Client: What surface of the target does this antibody Fv cover?

Consultant: A mostly helical face of a copper chaperone from Burkholderiaceae, along with neighbouring loops, where charged side chains lie among nonpolar ones. Every structure and outcome here is predicted, and none is measured.

Client: The target sequence is: MEFLLDHALDDEAARAVKHEIWRVDPDAKVQIDRATSRVTVDSWLFPEEFVVAFEDAGFTVRINDH

The starting Fv is: VH: EVQLVESGGGLVQPKGSLKLSCAASGFTFSDSTMNWVRQAPGKGLEWVARIERKSRNYATYYADSVKDRFTISRDDSQSMLYLQMNNLKTEDTAMYYCVRYQVRLDSSGIVKLYIYWGQGTLVTVSA VL: DIQMTQSTSSLSASLGDRVTISCRASQDIRELLNWYQQKPDGTVKVLIYYADILESGVPSRFSGSGSGTDYSLTISNLEQEDIATYFCQQDLLPRWTFGGGTKLEIK

This is the structural model for those sequences.
Amino acid sequence: MEFLLDHALDDEAARAVKHEIWRVDPDAKVQIDRATSRVTVDSWLFPEEFVVAFEDAGFTVRINDH
Amino acid sequence: EVQLVESGGGLVQPKGSLKLSCAASGFTFSDSTMNWVRQAPGKGLEWVARIERKSRNYATYYADSVKDRFTISRDDSQSMLYLQMNNLKTEDTAMYYCVRYQVRLDSSGIVKLYIYWGQGTLVTVSA
Amino acid sequence: DIQMTQSTSSLSASLGDRVTISCRASQDIRELLNWYQQKPDGTVKVLIYYADILESGVPSRFSGSGSGTDYSLTISNLEQEDIATYFCQQDLLPRWTFGGGTKLEIK
Repeated sequence: MEFLLDHALDDEAARAVKHEIWRVDPDAKVQIDRATSRVTVDSWLFPEEFVVAFEDAGFTVRINDH
Repeated sequence: EVQLVESGGGLVQPKGSLKLSCAASGFTFSDSTMNWVRQAPGKGLEWVARIERKSRNYATYYADSVKDRFTISRDDSQSMLYLQMNNLKTEDTAMYYCVRYQVRLDSSGIVKLYIYWGQGTLVTVSA
Repeated sequence: DIQMTQSTSSLSASLGDRVTISCRASQDIRELLNWYQQKPDGTVKVLIYYADILESGVPSRFSGSGSGTDYSLTISNLEQEDIATYFCQQDLLPRWTFGGGTKLEIK
């Protein structure tokens, strides 16, 4: 699954995003494209589980479905 | 300034009940997850209970040692956190702390954890 | 539940010393580890979150490190105000668990 965040991500923000994804699913595989603010998450959970975490932290987020 | 002020502690007999309160100010209470953490005299810190914010449906979690005896609740309109403690045991004797928890993107664009502790309120369970 | 272990319960050091307090988790906690300072009066505050991020207003002589299951808090150039008990805490799961604490005393 892929998420689009409305905020530019520096190194510290990217680390924090990974940590918050792991708070939702400790076994998730996470890739962050900082240039496009795209976050790819490989998890068995539904995307909505992660959207709540991102929005609670104050990110504006969209799910990028194919 | 963030403030968390616990109250309602005191001396109570075993099998009795107490209700603890935590008055919150200096932040948007409804945006925070709230916890109770306790410390028995001379002992370490023990997490007791957690209640999530409204966006997480106010989900609650309890330590096994207090499950079915304690109830955590909150009133967002009054910025209050509560802990109803029933069927108290001598093992429940402790200082009880209210703890704010929030993950937030700050004004500088940095993701930050906001973790603040109250001063505690003492509960003594003694025959 | 995730068990947190601080193998040293008490530590005695001199002013100006460098000390390291260890914390081990029973499983990988993905650097979701906080360090707390409890002063003798019972006051508790966070020093470090995400294993190595220093809380605002905390002196730079405090630092954190670690990953996976092994974490540490380092205090350089010890000062009198550093007399406290230090707790680690895993923040991966909603059911928080704390290390047993390490009491720091100045000789």

Consultant: Numbering runs sequentially along each chain. Binder residues are marked HC for heavy chain or LC for light chain, and unmarked residues are the target's. Each mutant is compared with the parent sequence, meaning the best design so far.

Client: LC Leu92, in CDR-L3, rests against Pro26. Will LC L92R let the binder engage the target more strongly?

Consultant: No, far less strongly in the prediction, and no reliable pose emerges. A charged side chain is probably a poor partner for the nonpolar proline ring.

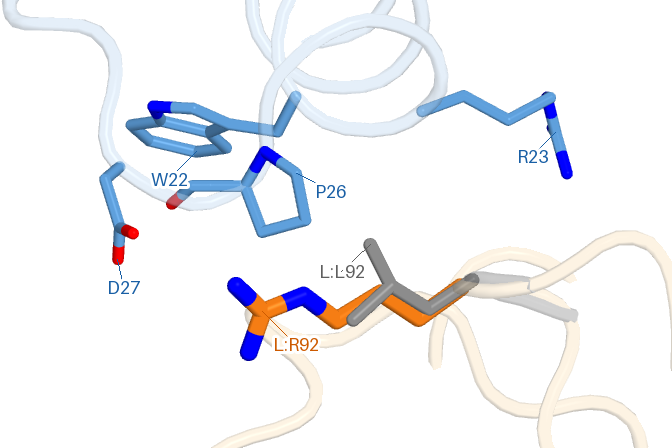
LC L92R overlaid on the parent pose near Trp22, Arg23 and Pro26, with the old side chain gray, the new one orange and target residues blue. In every panel, a dashed line is a polar contact in that particular model; some don't hold up in repeat predictions, and the text doesn't count them.

Client: LC Tyr50, in CDR-L2, lies against Ala16 and His19 and hydrogen-bonds to Glu20. Would you expect LC Y50G to loosen the binder's hold?

Consultant: Yes, the predicted hold loosens greatly, and the binder cannot be placed with confidence. Glycine presumably offers nothing to replace the side chain's contacts.

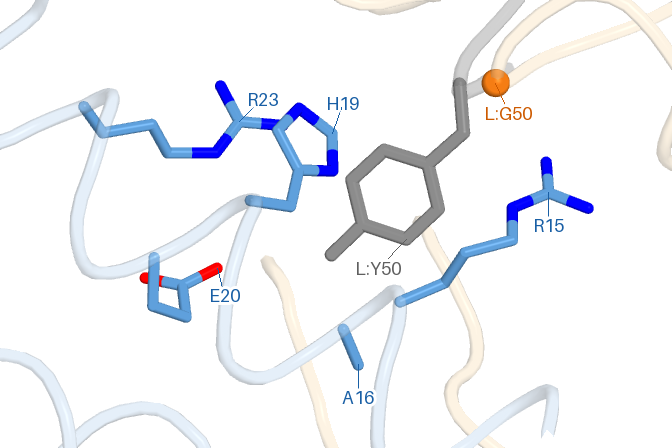
LC Y50G beside target Ala16, His19 and Glu20.

Client: What consequence does LC Y50L, at that same tyrosine, have for binding?

Consultant: Predicted binding becomes weaker. Leucine still touches His19, which gains a hydrogen bond from HC Tyr101, but that apparently does not repay the lost Ala16 and Glu20 contacts.

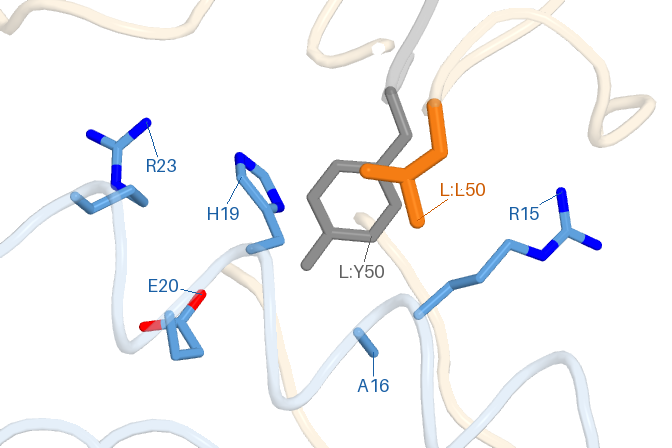
LC Y50L beside target Ala16, His19 and Glu20.

Client: HC Val103, in CDR-H3, touches Glu20 and Ala57. Will HC V103F make the binder engage more strongly?

Consultant: No, about as strongly, as modelled. The ring reaches Ala16 and Phe59 as well, and HC Tyr101 settles against Arg23, but HC Arg56 loses its salt bridge to Asp56. The gains and loss may cancel.

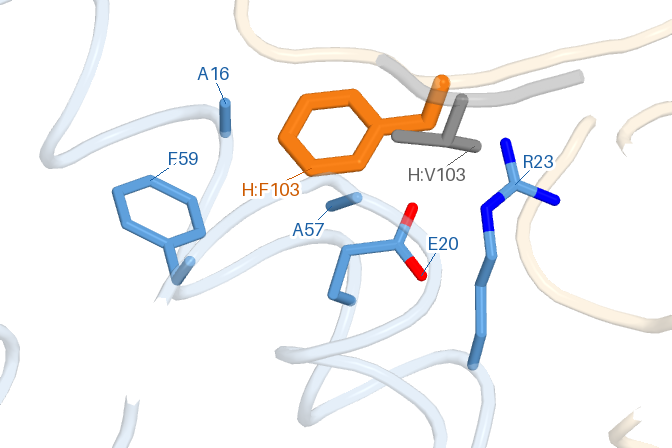
HC V103F among target Ala16, Glu20, Ala57 and Phe59.

Client: HC Arg56, in CDR-H2, makes that salt bridge and touches Val52. Would you expect HC R56Y to loosen the hold?

Consultant: No, the computed hold is essentially unchanged. The tyrosine hydrogen-bonds to Glu20, and LC Tyr49 picks up Glu12. These may offset the arginine's lost contacts, HC Val103 leaving Glu20, and HC Arg53 nearing the like-charged Arg23.

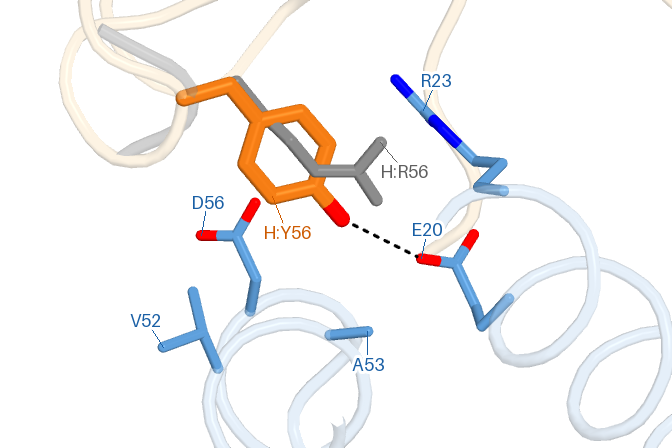
HC R56Y near target Glu20, Val52 and Asp56, with the old binder overlaid on the new pose.

Client: HC Ser55, in the same loop, hydrogen-bonds to Asp56. What does HC S55K do to binding?

Consultant: Binding is predicted to weaken. Lysine touches Asp56 without a hydrogen bond or salt bridge, and HC Val103 leaves Glu20, although LC Tyr49 gains Glu12. A short, well-placed hydroxyl seems to serve better here than an opposite charge on a long chain.

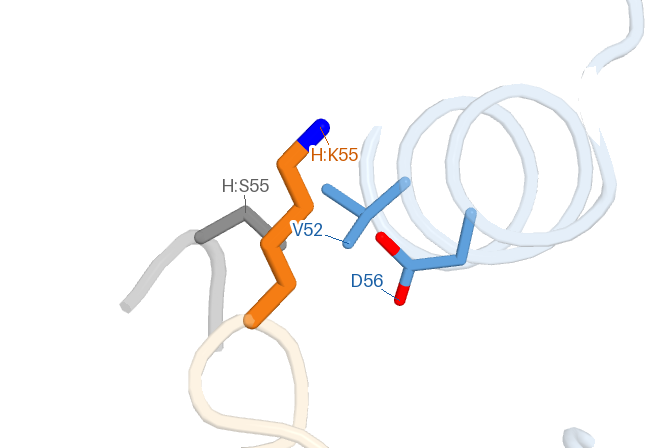
HC S55K beside target Val52 and Asp56.

Client: Back at HC Val103, against Glu20 and Ala57, will HC V103A strengthen engagement?

Consultant: No, modelled engagement is far weaker, with no dependable pose. Alanine is probably too small to fill the space between this loop and the target.

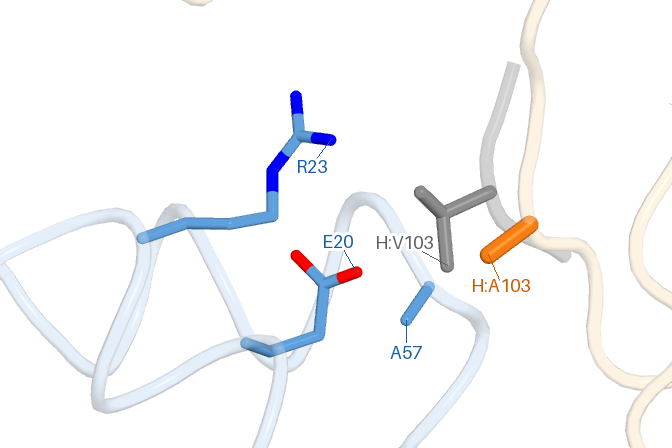
HC V103A near target Glu20, Arg23 and Ala57.

Client: LC Leu32, in CDR-L1, sits against His19 and Arg23. Would you expect LC L32D to loosen the hold?

Consultant: Yes, it loosens sharply in the prediction, leaving the pose uncertain. Aspartate could in principle pair with Arg23, but burying a charge in place of nonpolar packing likely costs more.

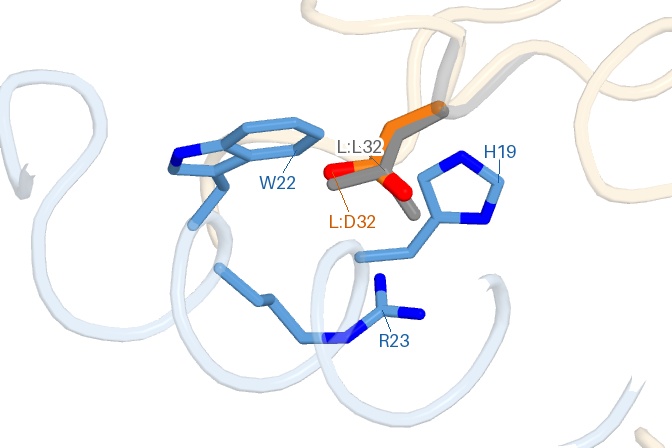
LC L32D overlaid on the parent pose near target His19, Trp22 and Arg23.

Client: HC Leu105, in CDR-H3, touches His7 and shares a backbone-to-backbone hydrogen bond with Ala57. What consequence does HC L105Q have?

Consultant: Practically none for predicted binding. Glutamine keeps the backbone bond and touches Phe59 instead. LC Tyr49 gains Glu12, while HC Arg53 loses its Asp56 salt bridge and HC Val111 leaves Ala16. The backbone bond may matter more here than the side chain.

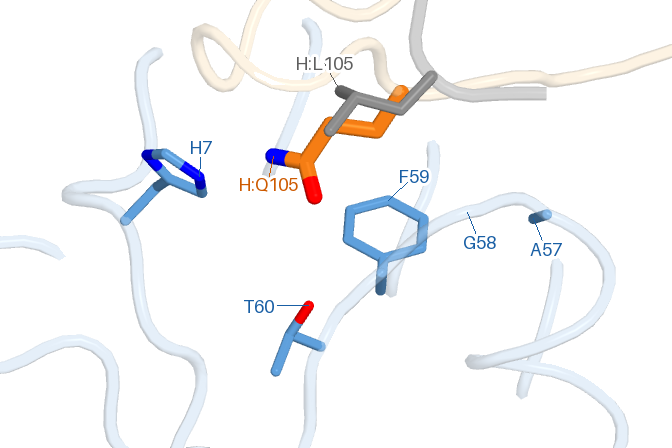
HC L105Q near target His7, Ala57 and Phe59.

Client: HC Val111, also in CDR-H3, nestles against Ala16 and Phe59. Will HC V111K let the binder engage more strongly?

Consultant: No, much less strongly by computation, and no trustworthy pose results. Those nonpolar neighbours probably cannot accommodate a long, charged side chain.

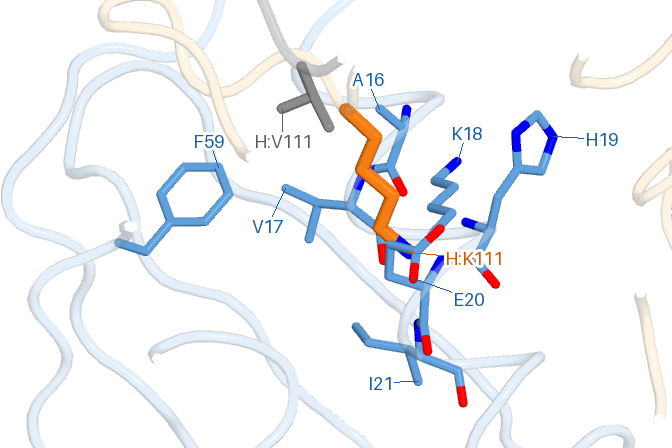
HC V111K overlaid on the parent pose near target Ala16, Glu20 and Phe59.

Client: Returning to LC Tyr50, with its Ala16, His19 and Glu20 contacts, would you expect LC Y50D to loosen the hold?

Consultant: No, the predicted hold is about the same. The binder takes a different pose, where aspartate forms a salt bridge with Arg15 and touches and hydrogen-bonds to His19. These polar bonds may compensate for the ring in a way glycine and leucine cannot.

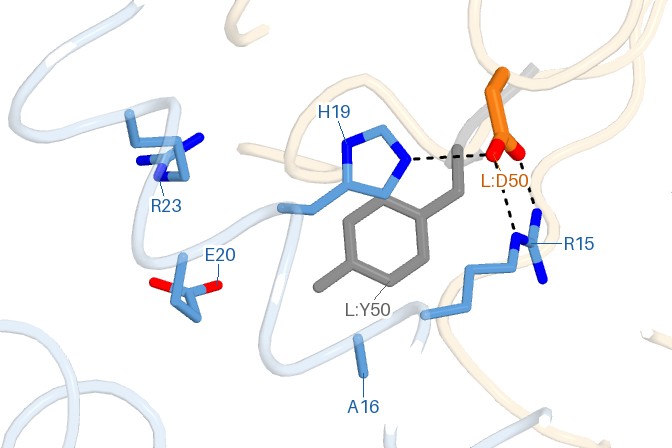
LC Y50D near target Arg15, His19 and Glu20.

Client: HC Thr33, in CDR-H1, has no consistent contact with the target. What consequence does HC T33F have?

Consultant: Predicted binding becomes stronger. The ring lies against Arg23, likely spanning a gap that threonine cannot, and aromatic faces suit arginine's flat, charged end. HC Tyr101 also bonds to His19 and LC Tyr49 to Glu12, while HC Val103 leaves Glu20. This mutant replaces the starting design as the parent sequence.

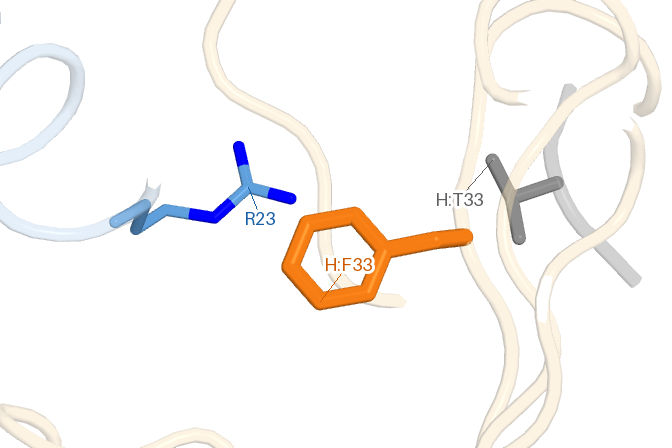
HC T33F beside target Arg23.

Client: HC Lys112, in CDR-H3, only grazes Glu12. Will HC K112R make the binder engage more strongly?

Consultant: No, about as strongly in the model. Arginine finds no lasting partner, and HC Tyr101 loses its His19 bond. The position seems peripheral, and the edit is not kept.

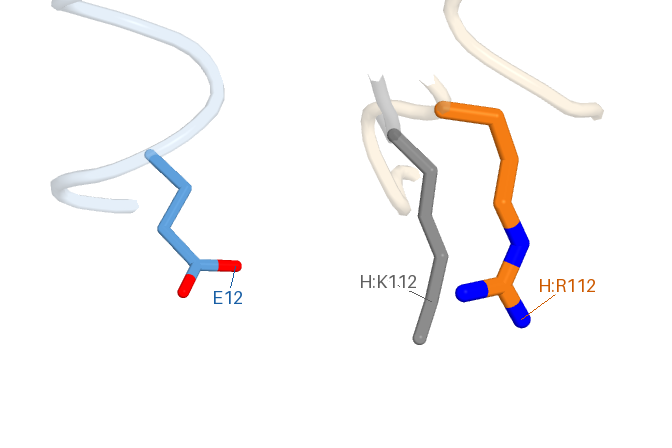
HC K112R with target Glu12.

Client: LC Tyr49, a framework residue, now touches and hydrogen-bonds to Glu12. Would you expect LC Y49S to loosen the hold?

Consultant: Yes, the computed hold loosens. Serine makes no stable contact, and the bond from HC Tyr101 to His19 goes too. Its hydroxyl is presumably on too short a side chain to reach Glu12.

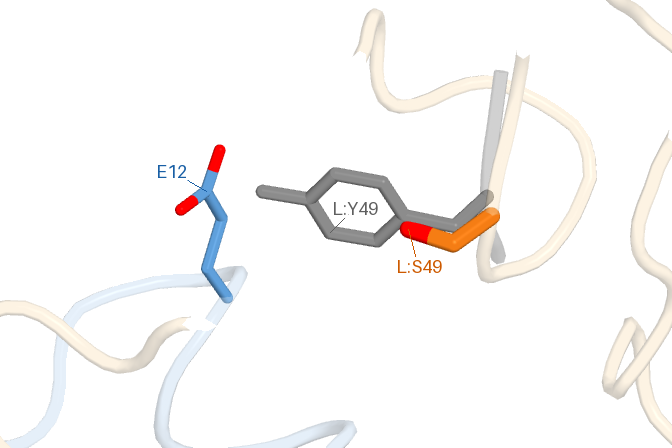
LC Y49S with target Glu12.

Client: In this parent sequence, HC Val103 touches just Ala57. What does HC V103I do to binding?

Consultant: Binding is predicted to strengthen. Isoleucine lies against His19 and Glu20, and LC Tyr50 gains a hydrogen bond to His19. One extra carbon on a branched side chain may fill the space well, whereas phenylalanine's bulk brings no net gain in the earlier parent. The edit joins the parent sequence.

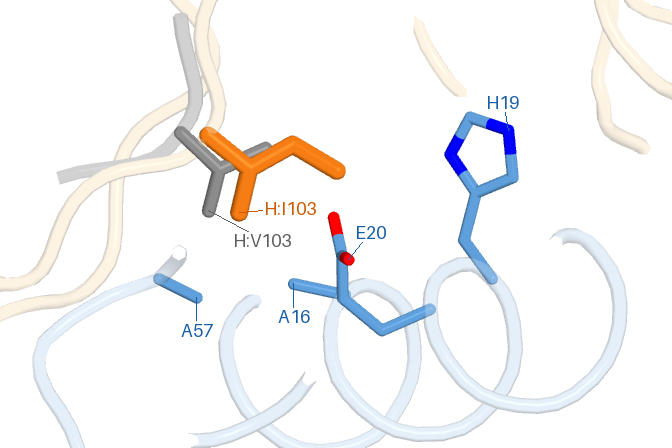
HC V103I among target Ala16, His19, Glu20 and Ala57.

Client: HC Arg53, in CDR-H2, presses against Asp56, forms a salt bridge with it and hydrogen-bonds to its backbone. Will HC R53T strengthen engagement?

Consultant: No, predicted engagement stays about level, so the arginine remains. Threonine only brushes Asp56, but HC Arg56 gains a salt bridge with Glu20, which may make up the difference.

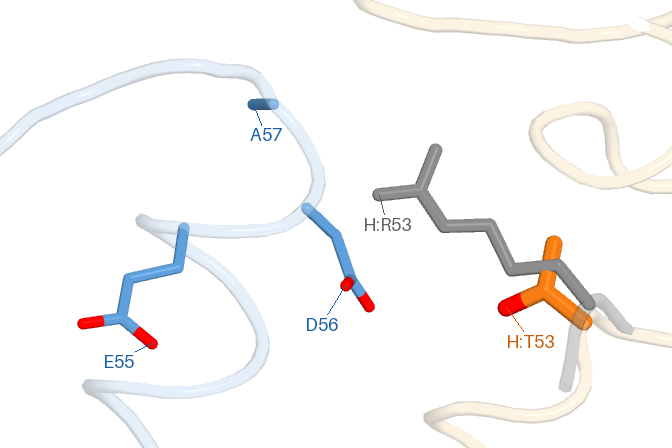
HC R53T near target Glu55, Asp56 and Ala57.

Client: LC Glu55, in CDR-L2, makes no regular contact with the target. Would you expect LC E55K to loosen the hold?

Consultant: No, the modelled hold is much the same, although HC Ile103 slips off His19. Lysine finds no partner either, so the charge is probably too remote to matter. The parent sequence stands.

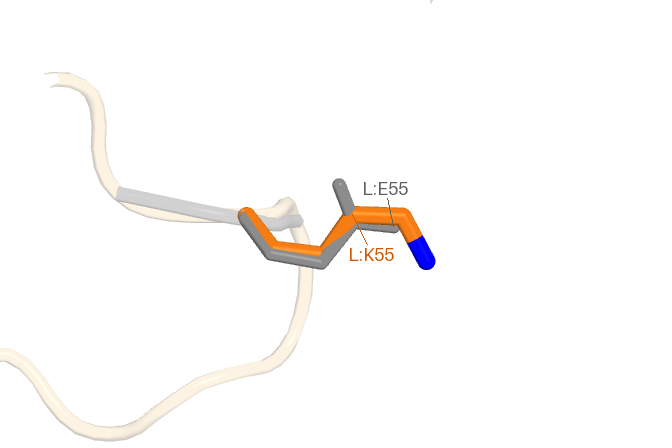
LC E55K, with no target residue close enough to draw.

Client: HC Tyr101, in CDR-H3, now makes only glancing contact with His19 and Arg23. What consequence does HC Y101E have?

Consultant: Predicted binding becomes stronger, and the edit is kept. Glutamate lies along Arg23 and forms a salt bridge with it, the likely source of the gain. HC Arg53 adds a salt bridge to Glu20 but loses its bond to the Asp56 backbone, HC Ile103 reaches Ala16, and HC Asp31 comes near the like-charged Asp56.

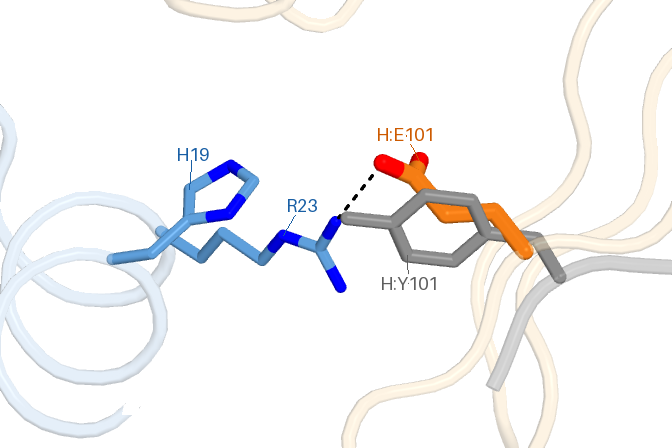
HC Y101E beside target His19 and Arg23.

Client: Which design comes out best overall?

Consultant: The one carrying HC T33F, HC V103I and HC Y101E. It is predicted to bind far better than the start, with a confidently modelled interface. Its sequence is: VH: EVQLVESGGGLVQPKGSLKLSCAASGFTFSDSFMNWVRQAPGKGLEWVARIERKSRNYATYYADSVKDRFTISRDDSQSMLYLQMNNLKTEDTAMYYCVREQIRLDSSGIVKLYIYWGQGTLVTVSA VL: DIQMTQSTSSLSASLGDRVTISCRASQDIRELLNWYQQKPDGTVKVLIYYADILESGVPSRFSGSGSGTDYSLTISNLEQEDIATYFCQQDLLPRWTFGGGTKLEIK

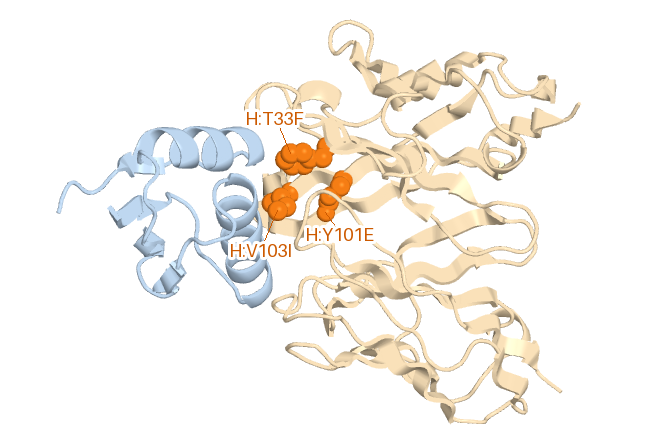
The whole final complex, with the target pale blue, the binder pale orange and side chains that differ from the start as orange spheres.

Client: So what does this target want from a binder?

Consultant: The predictions favor meeting Arg23 with an aromatic ring at HC 33 and an acid at HC 101. Across Ala16, His19, Glu20 and Phe59, they favor medium-sized nonpolar side chains: isoleucine at HC 103, valine at HC 111 and leucine at LC 32. Around these, they favor tyrosine at LC 49 for Glu12, serine at HC 55 for Asp56, and tyrosine at LC 50 for His19, where aspartate does about as well in another pose. HC 53, 56, 105 and 112 and LC 55 each tolerate the one substitution tried.

They disfavor putting the charges tried in place of nonpolar residues at LC 32, LC 92 and HC 111, shrinking HC 103 or LC 49, lysine at HC 55, and glycine or leucine at LC 50. A new charge seems to help only where it actually pairs with a target residue.